Researcher: What surface does the binder cover on our target, a MEDS domain-containing protein from Bacillaceae? We start from a 72-residue minibinder.

Target: MQDLTKGHVLYLFKNQDQYISDVIEFVLSGLERNEYSIIIENDRMTPLIKESLTLKLNKSCLKKVEFINNYDFYYAKGDFRVNSIFDYLPNLIEGYSEQDLTVRSWAHVEWRDELEVSKKLSASEKEADLIVAKTKLLSVCAYDSDRVSQELKESLLFCHNFFVNE

Starting binder: SELIKRLAEETIEDLKKVRGNQDKELDVIIDTQTEIKKELGMKEVILWAKVLKEYMIQNGFKKLAEASFPGL

Modelled complex:
Amino acid sequence: MQDLTKGHVLYLFKNQDQYISDVIEFVLSGLERNEYSIIIENDRMTPLIKESLTLKLNKSCLKKVEFINNYDFYYAKGDFRVNSIFDYLPNLIEGYSEQDLTVRSWAHVEWRDELEVSKKLSASEKEADLIVAKTKLLSVCAYDSDRVSQELKESLLFCHNFFVNE
Amino acid sequence: SELIKRLAEETIEDLKKVRGNQDKELDVIIDTQTEIKKELGMKEVILWAKVLKEYMIQNGFKKLAEASFPGL
Repeated sequence: MQDLTKGHVLYLFKNQDQYISDVIEFVLSGLERNEYSIIIENDRMTPLIKESLTLKLNKSCLKKVEFINNYDFYYAKGDFRVNSIFDYLPNLIEGYSEQDLTVRSWAHVEWRDELEVSKKLSASEKEADLIVAKTKLLSVCAYDSDRVSQELKESLLFCHNFFVNE
Repeated sequence: SELIKRLAEETIEDLKKVRGNQDKELDVIIDTQTEIKKELGMKEVILWAKVLKEYMIQNGFKKLAEASFPGL
């Protein structure tokens, strides 16, 4: 995981402690590369990750990490859809660009309705993959392995450059 | 199959040219995937990735191969 610095990454996880550890390392690696980290995550996991980051990082470094609620992000337009951080946070991204800094993103992909996923997720990830192919920003899409059927996993593999199974 | 093997051979030669520069190694993989997807399709990307992974392991890119194509 730490060796990947660009591209569209499919990340499947099962263990919560390992997941949090990998998000922390993602942020730390980003800071070493002078990149801001946008973490798109649910309300249960966000405080756990923030707690660990606060223990490791000073206030200046913590300002380079932004948390967004994943349901707010994916349902911003009402129904589930993959959104762009460039559309969701244009002022934040512009501020990073003014400092000659780039961004990386870690998104915990979750949904409310399984029928929505079967119809929309693969197509939405294909669109996201095209954006990542153009920008080459490191973009991790994290999924709970227990929620991903073999059929969905195969569809997601076609939409990502790299795959990490924790 | 002959086309896929040729594409994988070209990719491994491109990787050798930038060996040791992980940023450029990732560019080679991403750019080639994108080109194959556009010109041939997703099925060909999968076939190419399987052949390329084998060649990468044989040519000293095992870590990158496992990170790039872990399920193939």

Modeller: It covers the target's N-terminal loop, with Leu4 and Lys6, helical residues including Lys136 and Phe158, and a strand carrying Phe162 and Phe163. Every structure and outcome here comes from computer prediction, with nothing measured in an assay.

Researcher: The first candidate has tyrosine in place of the binder's Ile30, in helix 2, and tryptophan in place of Ile46, in helix 3. How does it fare?

Modeller: Predicted binding is reduced. Ile30 rests against target Lys6, Asn161 and Phe162, and Ile46 against Phe158. The candidate has no reliable placement; either larger ring might crowd the interface. The start remains the running best.

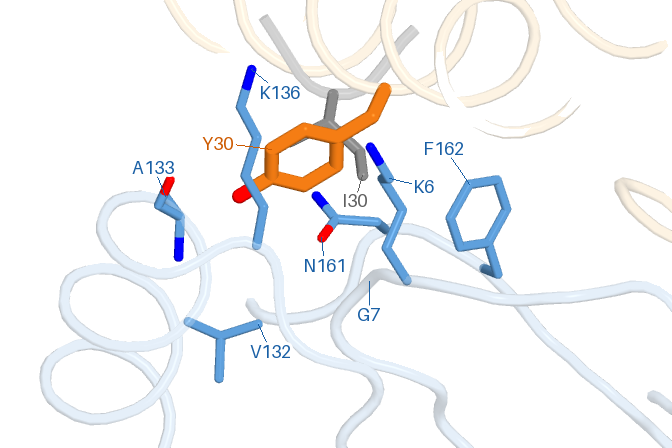
Tyrosine in place of Ile30 near target Lys6, Asn161 and Phe162, with the old side chain gray, the new orange and target residues blue. Each close-up shows one of several predicted models, with close polar atoms joined by dashes; the text counts only contacts that most of the models share.

Researcher: What about lysine in place of Asp31, in helix 2?

Modeller: Predicted binding is essentially unchanged, so we leave it aside. Asp31 forms a salt bridge with target Lys136, which lysine cannot do. The bridge may be dispensable, though this candidate's placement is uncertain.

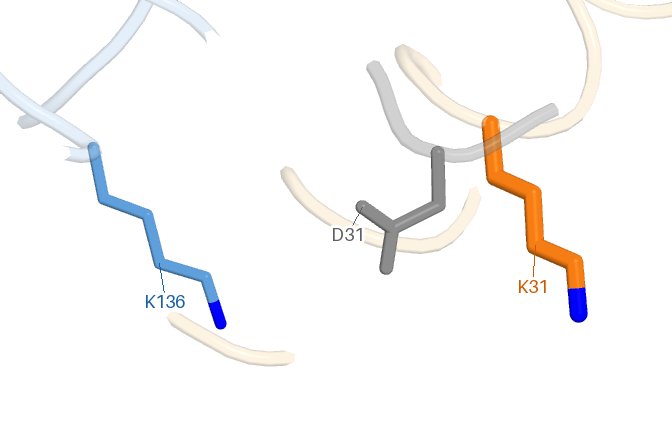
Lysine in place of Asp31, with target Lys136.

Researcher: And glutamate in place of Ile30, with alanine in place of Pro70 in the binder's final loop?

Modeller: Predicted binding stays about level, and neither is kept. Of the isoleucine's target partners, glutamate retains only Phe162, and the salt bridges to Lys136 disappear. Ala70, which has the backbone NH that proline lacks, trades side-chain contact with target Phe163 for a backbone hydrogen bond. Gains and losses may cancel.

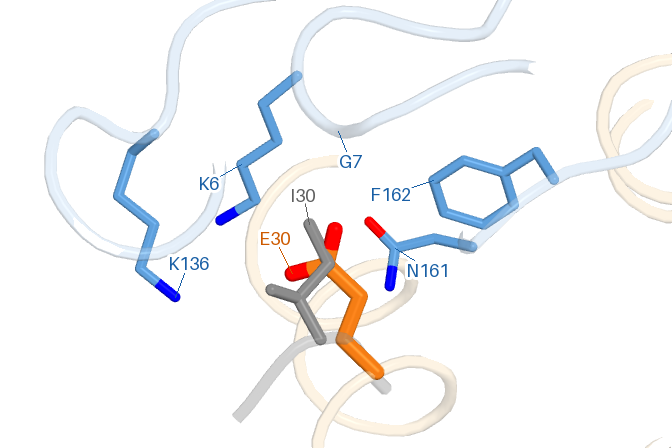
Glutamate in place of Ile30, with target Lys6, Lys136, Asn161 and Phe162.

Researcher: What does glutamine in place of Leu26, in helix 2, do?

Modeller: It is expected to enhance affinity, and becomes the running best. Leucine touches target Leu4, Lys6 and Phe162. Glutamine gives up Phe162 but hydrogen-bonds to the backbone and side chain of Thr5. An amide probably suits this loop's exposed polar groups, which leucine cannot pair with.

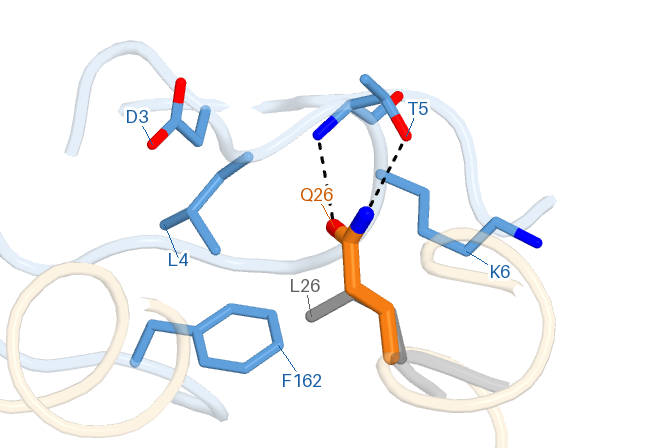
Glutamine in place of Leu26, with target Leu4, Thr5, Lys6 and Phe162.

Researcher: With Gln26 carried forward, how about tryptophan in place of Met42, in helix 3?

Modeller: That candidate is less likely to bind, by the model, and is dropped. Methionine lies against target Glu154, Ser155 and Phe158. Tryptophan yields no dependable pose, perhaps because its rigid rings cannot follow that surface.

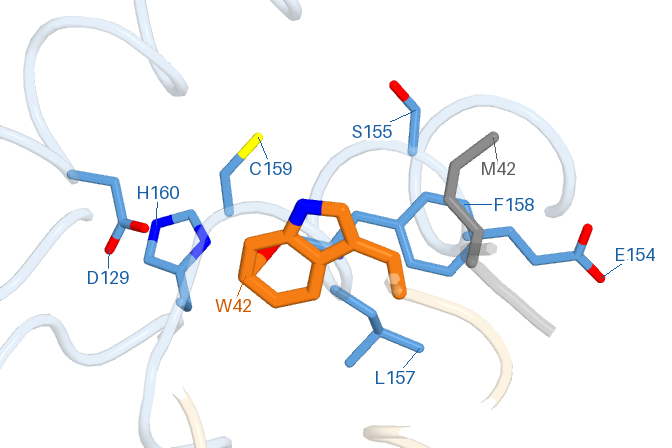
Tryptophan in place of Met42, with target Glu154, Ser155 and Phe158.

Researcher: Suppose we have asparagine in place of Ser68, in helix 4?

Modeller: Predicted binding is reduced, so serine stays. Both residues touch target Phe162 and form a backbone hydrogen bond with Phe163. The contacts don't explain the decline.

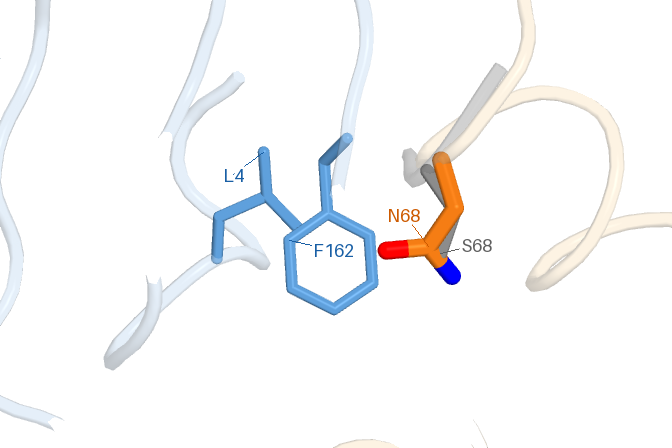
Asparagine in place of Ser68, with target Leu4 and Phe162.

Researcher: What of glycine in place of Asp27, in helix 2, and tryptophan in place of Phe69, in the final loop?

Modeller: The pair is expected to reduce affinity sharply and is discarded. Asp27 forms salt bridges with target Lys6 and Lys136, while Phe69 touches Phe163. No convincing complex emerges. Lost charge, a loosened helix or the bulkier ring could each contribute.

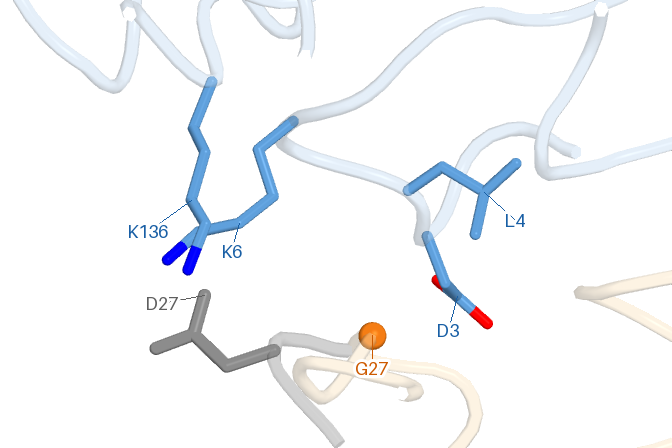
Glycine in place of Asp27, overlaid on the earlier pose, with target Lys6 and Lys136.

Researcher: And glutamine in place of Ile29, in helix 2?

Modeller: Predicted binding is greatly reduced, so isoleucine stays. It sits against target Phe162, whereas the glutamine candidate cannot be placed with confidence. That ring probably needs a nonpolar neighbour here.

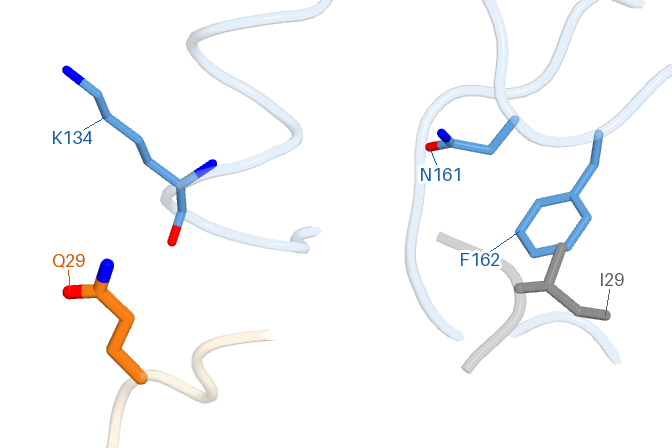
Glutamine in place of Ile29, overlaid on the earlier pose, with target Asn161 and Phe162.

Researcher: How about leucine in place of Gly41 and arginine in place of Gly71, both in binder loops?

Modeller: By the model, this is far less likely to bind, and both glycines stay. Gly41 only grazes target Phe158, as Gly71 does Phe163 and Asn165. The candidate lacks a trustworthy pose; either loop may need glycine's small size or backbone freedom.

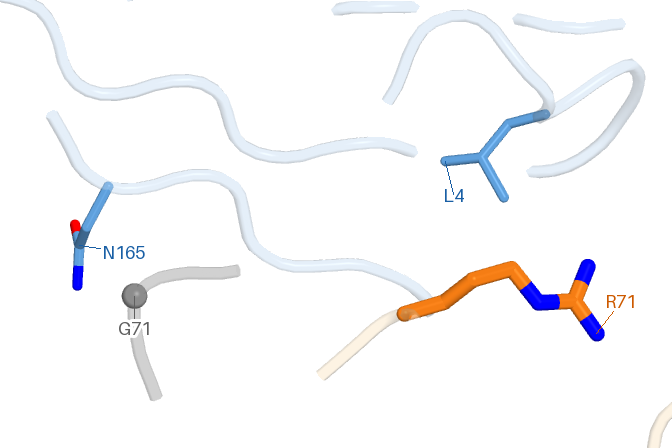
Arginine in place of Gly71, overlaid on the earlier pose, with target Leu4 and Asn165.

Researcher: What happens with phenylalanine in place of Gln26 and arginine in place of Met42?

Modeller: Predicted binding is reduced, and neither is adopted. Phenylalanine touches target Asp3, Leu4, Lys6 and Phe162 but cannot make glutamine's hydrogen bonds to Thr5. Arginine keeps target Phe158 while losing Glu154 and Ser155. Either change could be responsible.

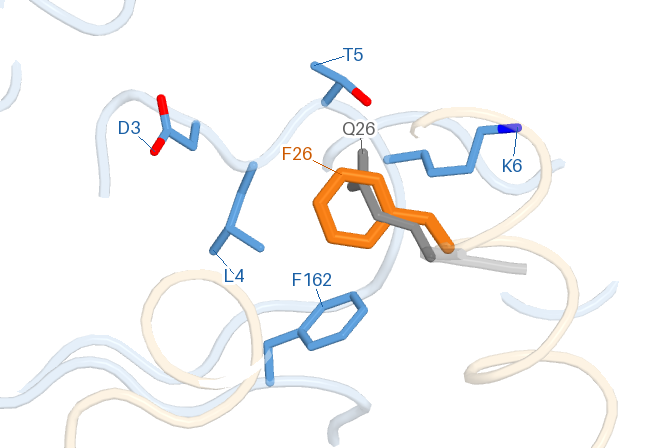
Phenylalanine in place of Gln26, with target Asp3, Leu4, Thr5, Lys6 and Phe162.

Researcher: And methionine in place of Gln26, with asparagine in place of Ser68?

Modeller: Together they are expected to reduce affinity greatly, leaving the running best as it is. No reliable pose appears. Asn68 alone is already unfavourable in this background, and losing the amide that bonds to target Thr5 plausibly adds to that.

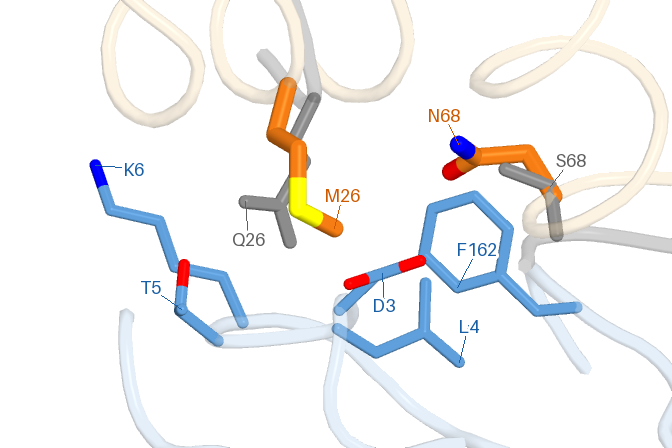
Methionine in place of Gln26 and asparagine in place of Ser68, with target Leu4, Thr5 and Phe162.

Researcher: What about leucine in place of Ala49, in helix 3?

Modeller: Predicted binding is greatly improved, making this the running best. Alanine scarcely reaches target Phe163; leucine settles against it, probably filling a gap beside the ring. Binder Gln26 also gains hydrogen bonds to the backbone of target Asp3 and Lys6, and contact with Phe162, suggesting a closer overall fit.

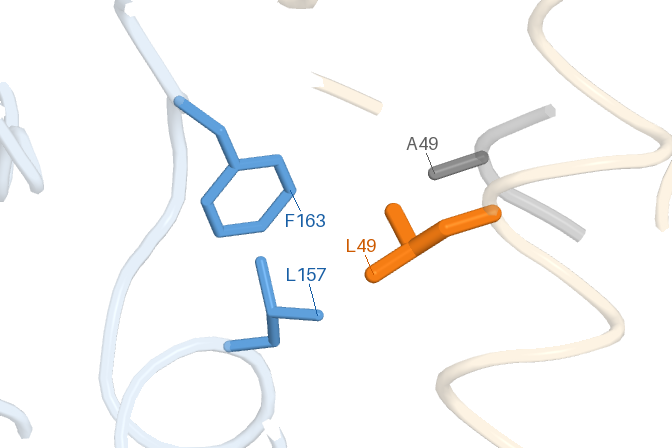
Leucine in place of Ala49, with target Leu157 and Phe163.

Researcher: On top of Gln26 and Leu49, what about asparagine in place of both Ser68 and Pro70?

Modeller: The candidate is more likely to bind, by the model, and becomes the running best. Asn68 keeps serine's contacts, touches target Leu4, and hydrogen-bonds to Asp3 and the backbone of Met1. Asn70 exchanges proline's contacts with target Phe163 and Val164 for a backbone hydrogen bond to Phe163. Since Asn68 alone was unfavourable earlier, its effect may depend on context, or Asn70 may supply the gain.

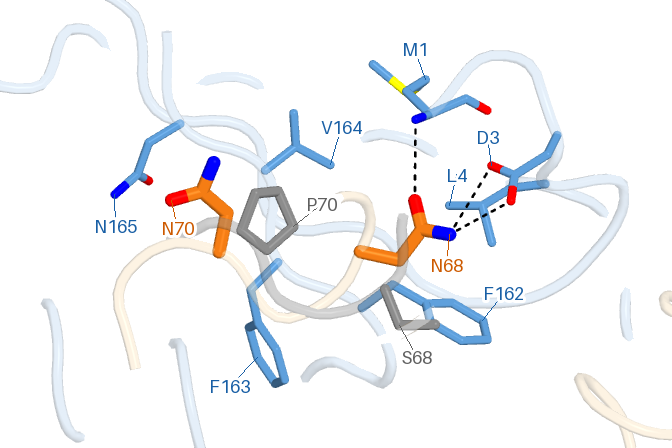
Asparagine in place of Ser68 and Pro70, with target Met1, Asp3, Leu4, Phe162 and Phe163.

Researcher: From there, what does methionine in place of Asn68 do?

Modeller: Predicted binding is about unchanged, so asparagine stays. Methionine loses target Met1, Asp3 and Leu4 but keeps Phe162 and the backbone bond to Phe163. Binder Asn70 gains a backbone bond to target Asn165. Asparagine's side-chain bonds therefore look replaceable.

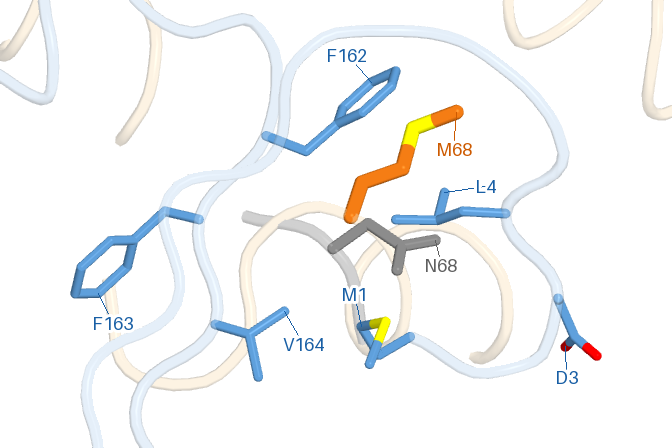
Methionine in place of Asn68, with target Met1, Asp3, Phe162 and Phe163.

Researcher: And proline in place of Asp31?

Modeller: It is expected to reduce affinity steeply and is not kept. Proline has no lasting target contact, and both Asp31's and Asp27's salt bridges to target Lys136 vanish. Because lysine was tolerated here earlier, distortion of helix 2 seems a likelier cause than lost charge.

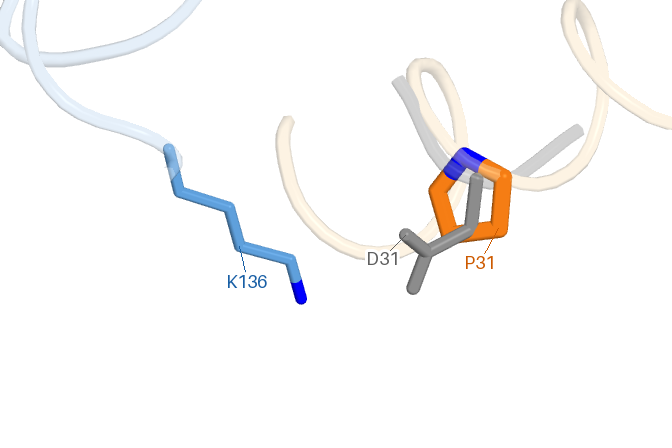
Proline in place of Asp31, with target Lys136.

Researcher: How does lysine in place of Leu72, at the binder's C-terminus, fare?

Modeller: Predicted binding is much reduced, so leucine stays. It covers target Leu157 and Phe163, while lysine finds no stable partner, and binder Leu49 loses Phe163 too. A charged side chain probably unsettles this hydrophobic cluster.

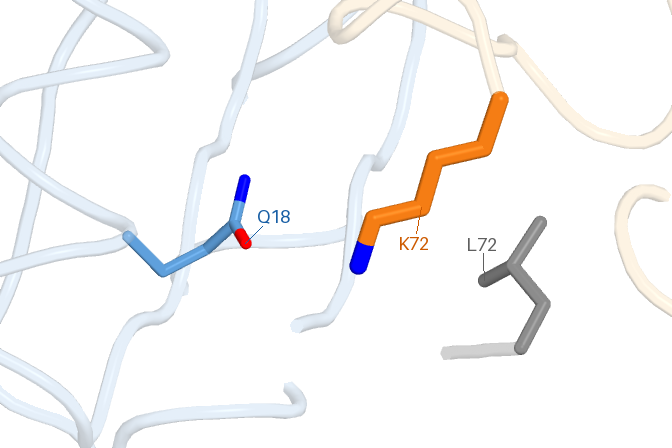
Lysine in place of Leu72, with the old binder overlaid on the new pose and target Gln18 drawn.

Researcher: What about phenylalanine in place of Gln26, with glutamate in place of Ile29?

Modeller: The model makes it far less likely to bind, and it is set aside. No credible pose results. It removes the amide that bonds to the target's N-terminal loop and puts a charge where isoleucine meets target Phe162; their shares cannot be separated.

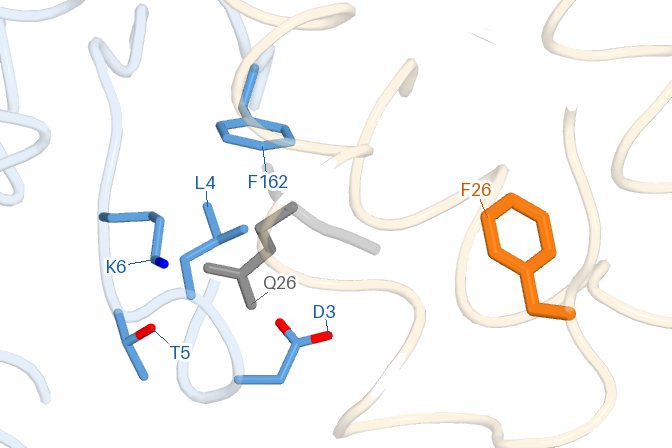
Phenylalanine in place of Gln26, overlaid on the earlier pose, with target Asp3, Thr5, Lys6 and Phe162.

Researcher: Which design is best overall?

Modeller: The one carrying Gln26, Leu49, Asn68 and Asn70. Its modelled interface is confident, and predicted binding is greatly improved over the start.

Final binder: SELIKRLAEETIEDLKKVRGNQDKEQDVIIDTQTEIKKELGMKEVILWLKVLKEYMIQNGFKKLAEANFNGL

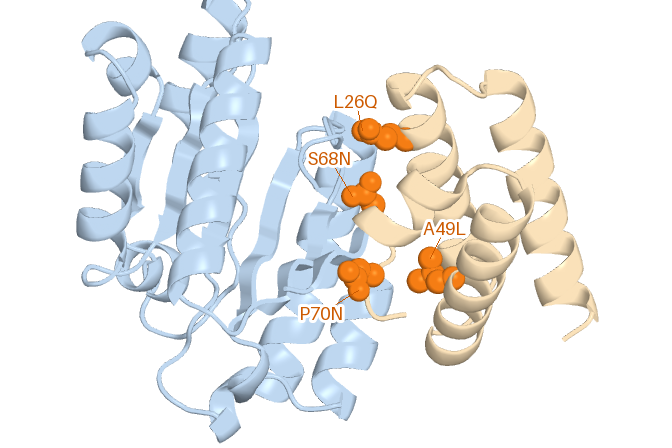
The whole final complex, with the target pale blue, the binder pale orange and side chains that differ from the start as orange spheres.

Researcher: So what does this target want from a binder?

Modeller: The predictions favour nonpolar side chains around its exposed rings: binder Ile29 and Ile30 at target Phe162, Leu49 and Leu72 at Phe163, and Met42 at Phe158. The target's N-terminal loop suits a hydrogen-bonding amide at binder position 26.

In the final model, binder Asp23 and Asp27 pair with target Lys6, Asp27 and Asp31 with Lys136, and Lys37 with Asp129, while Gln33 hydrogen-bonds to Asn161, though these contacts mostly go untested individually. Binder positions 68 and 70 bond to the target strand through their backbones, so 70 needs a free NH for that role, while 68 accepts asparagine or methionine in this design.

The predictions argue against a polar residue at binder position 29, lysine at 72, tryptophan at 42 and proline within helix 2. More tentatively, since the evidence comes from paired changes, they also disfavour large aromatics at 26, 30, 46 and 69, removing Asp27, and replacing the loop glycines.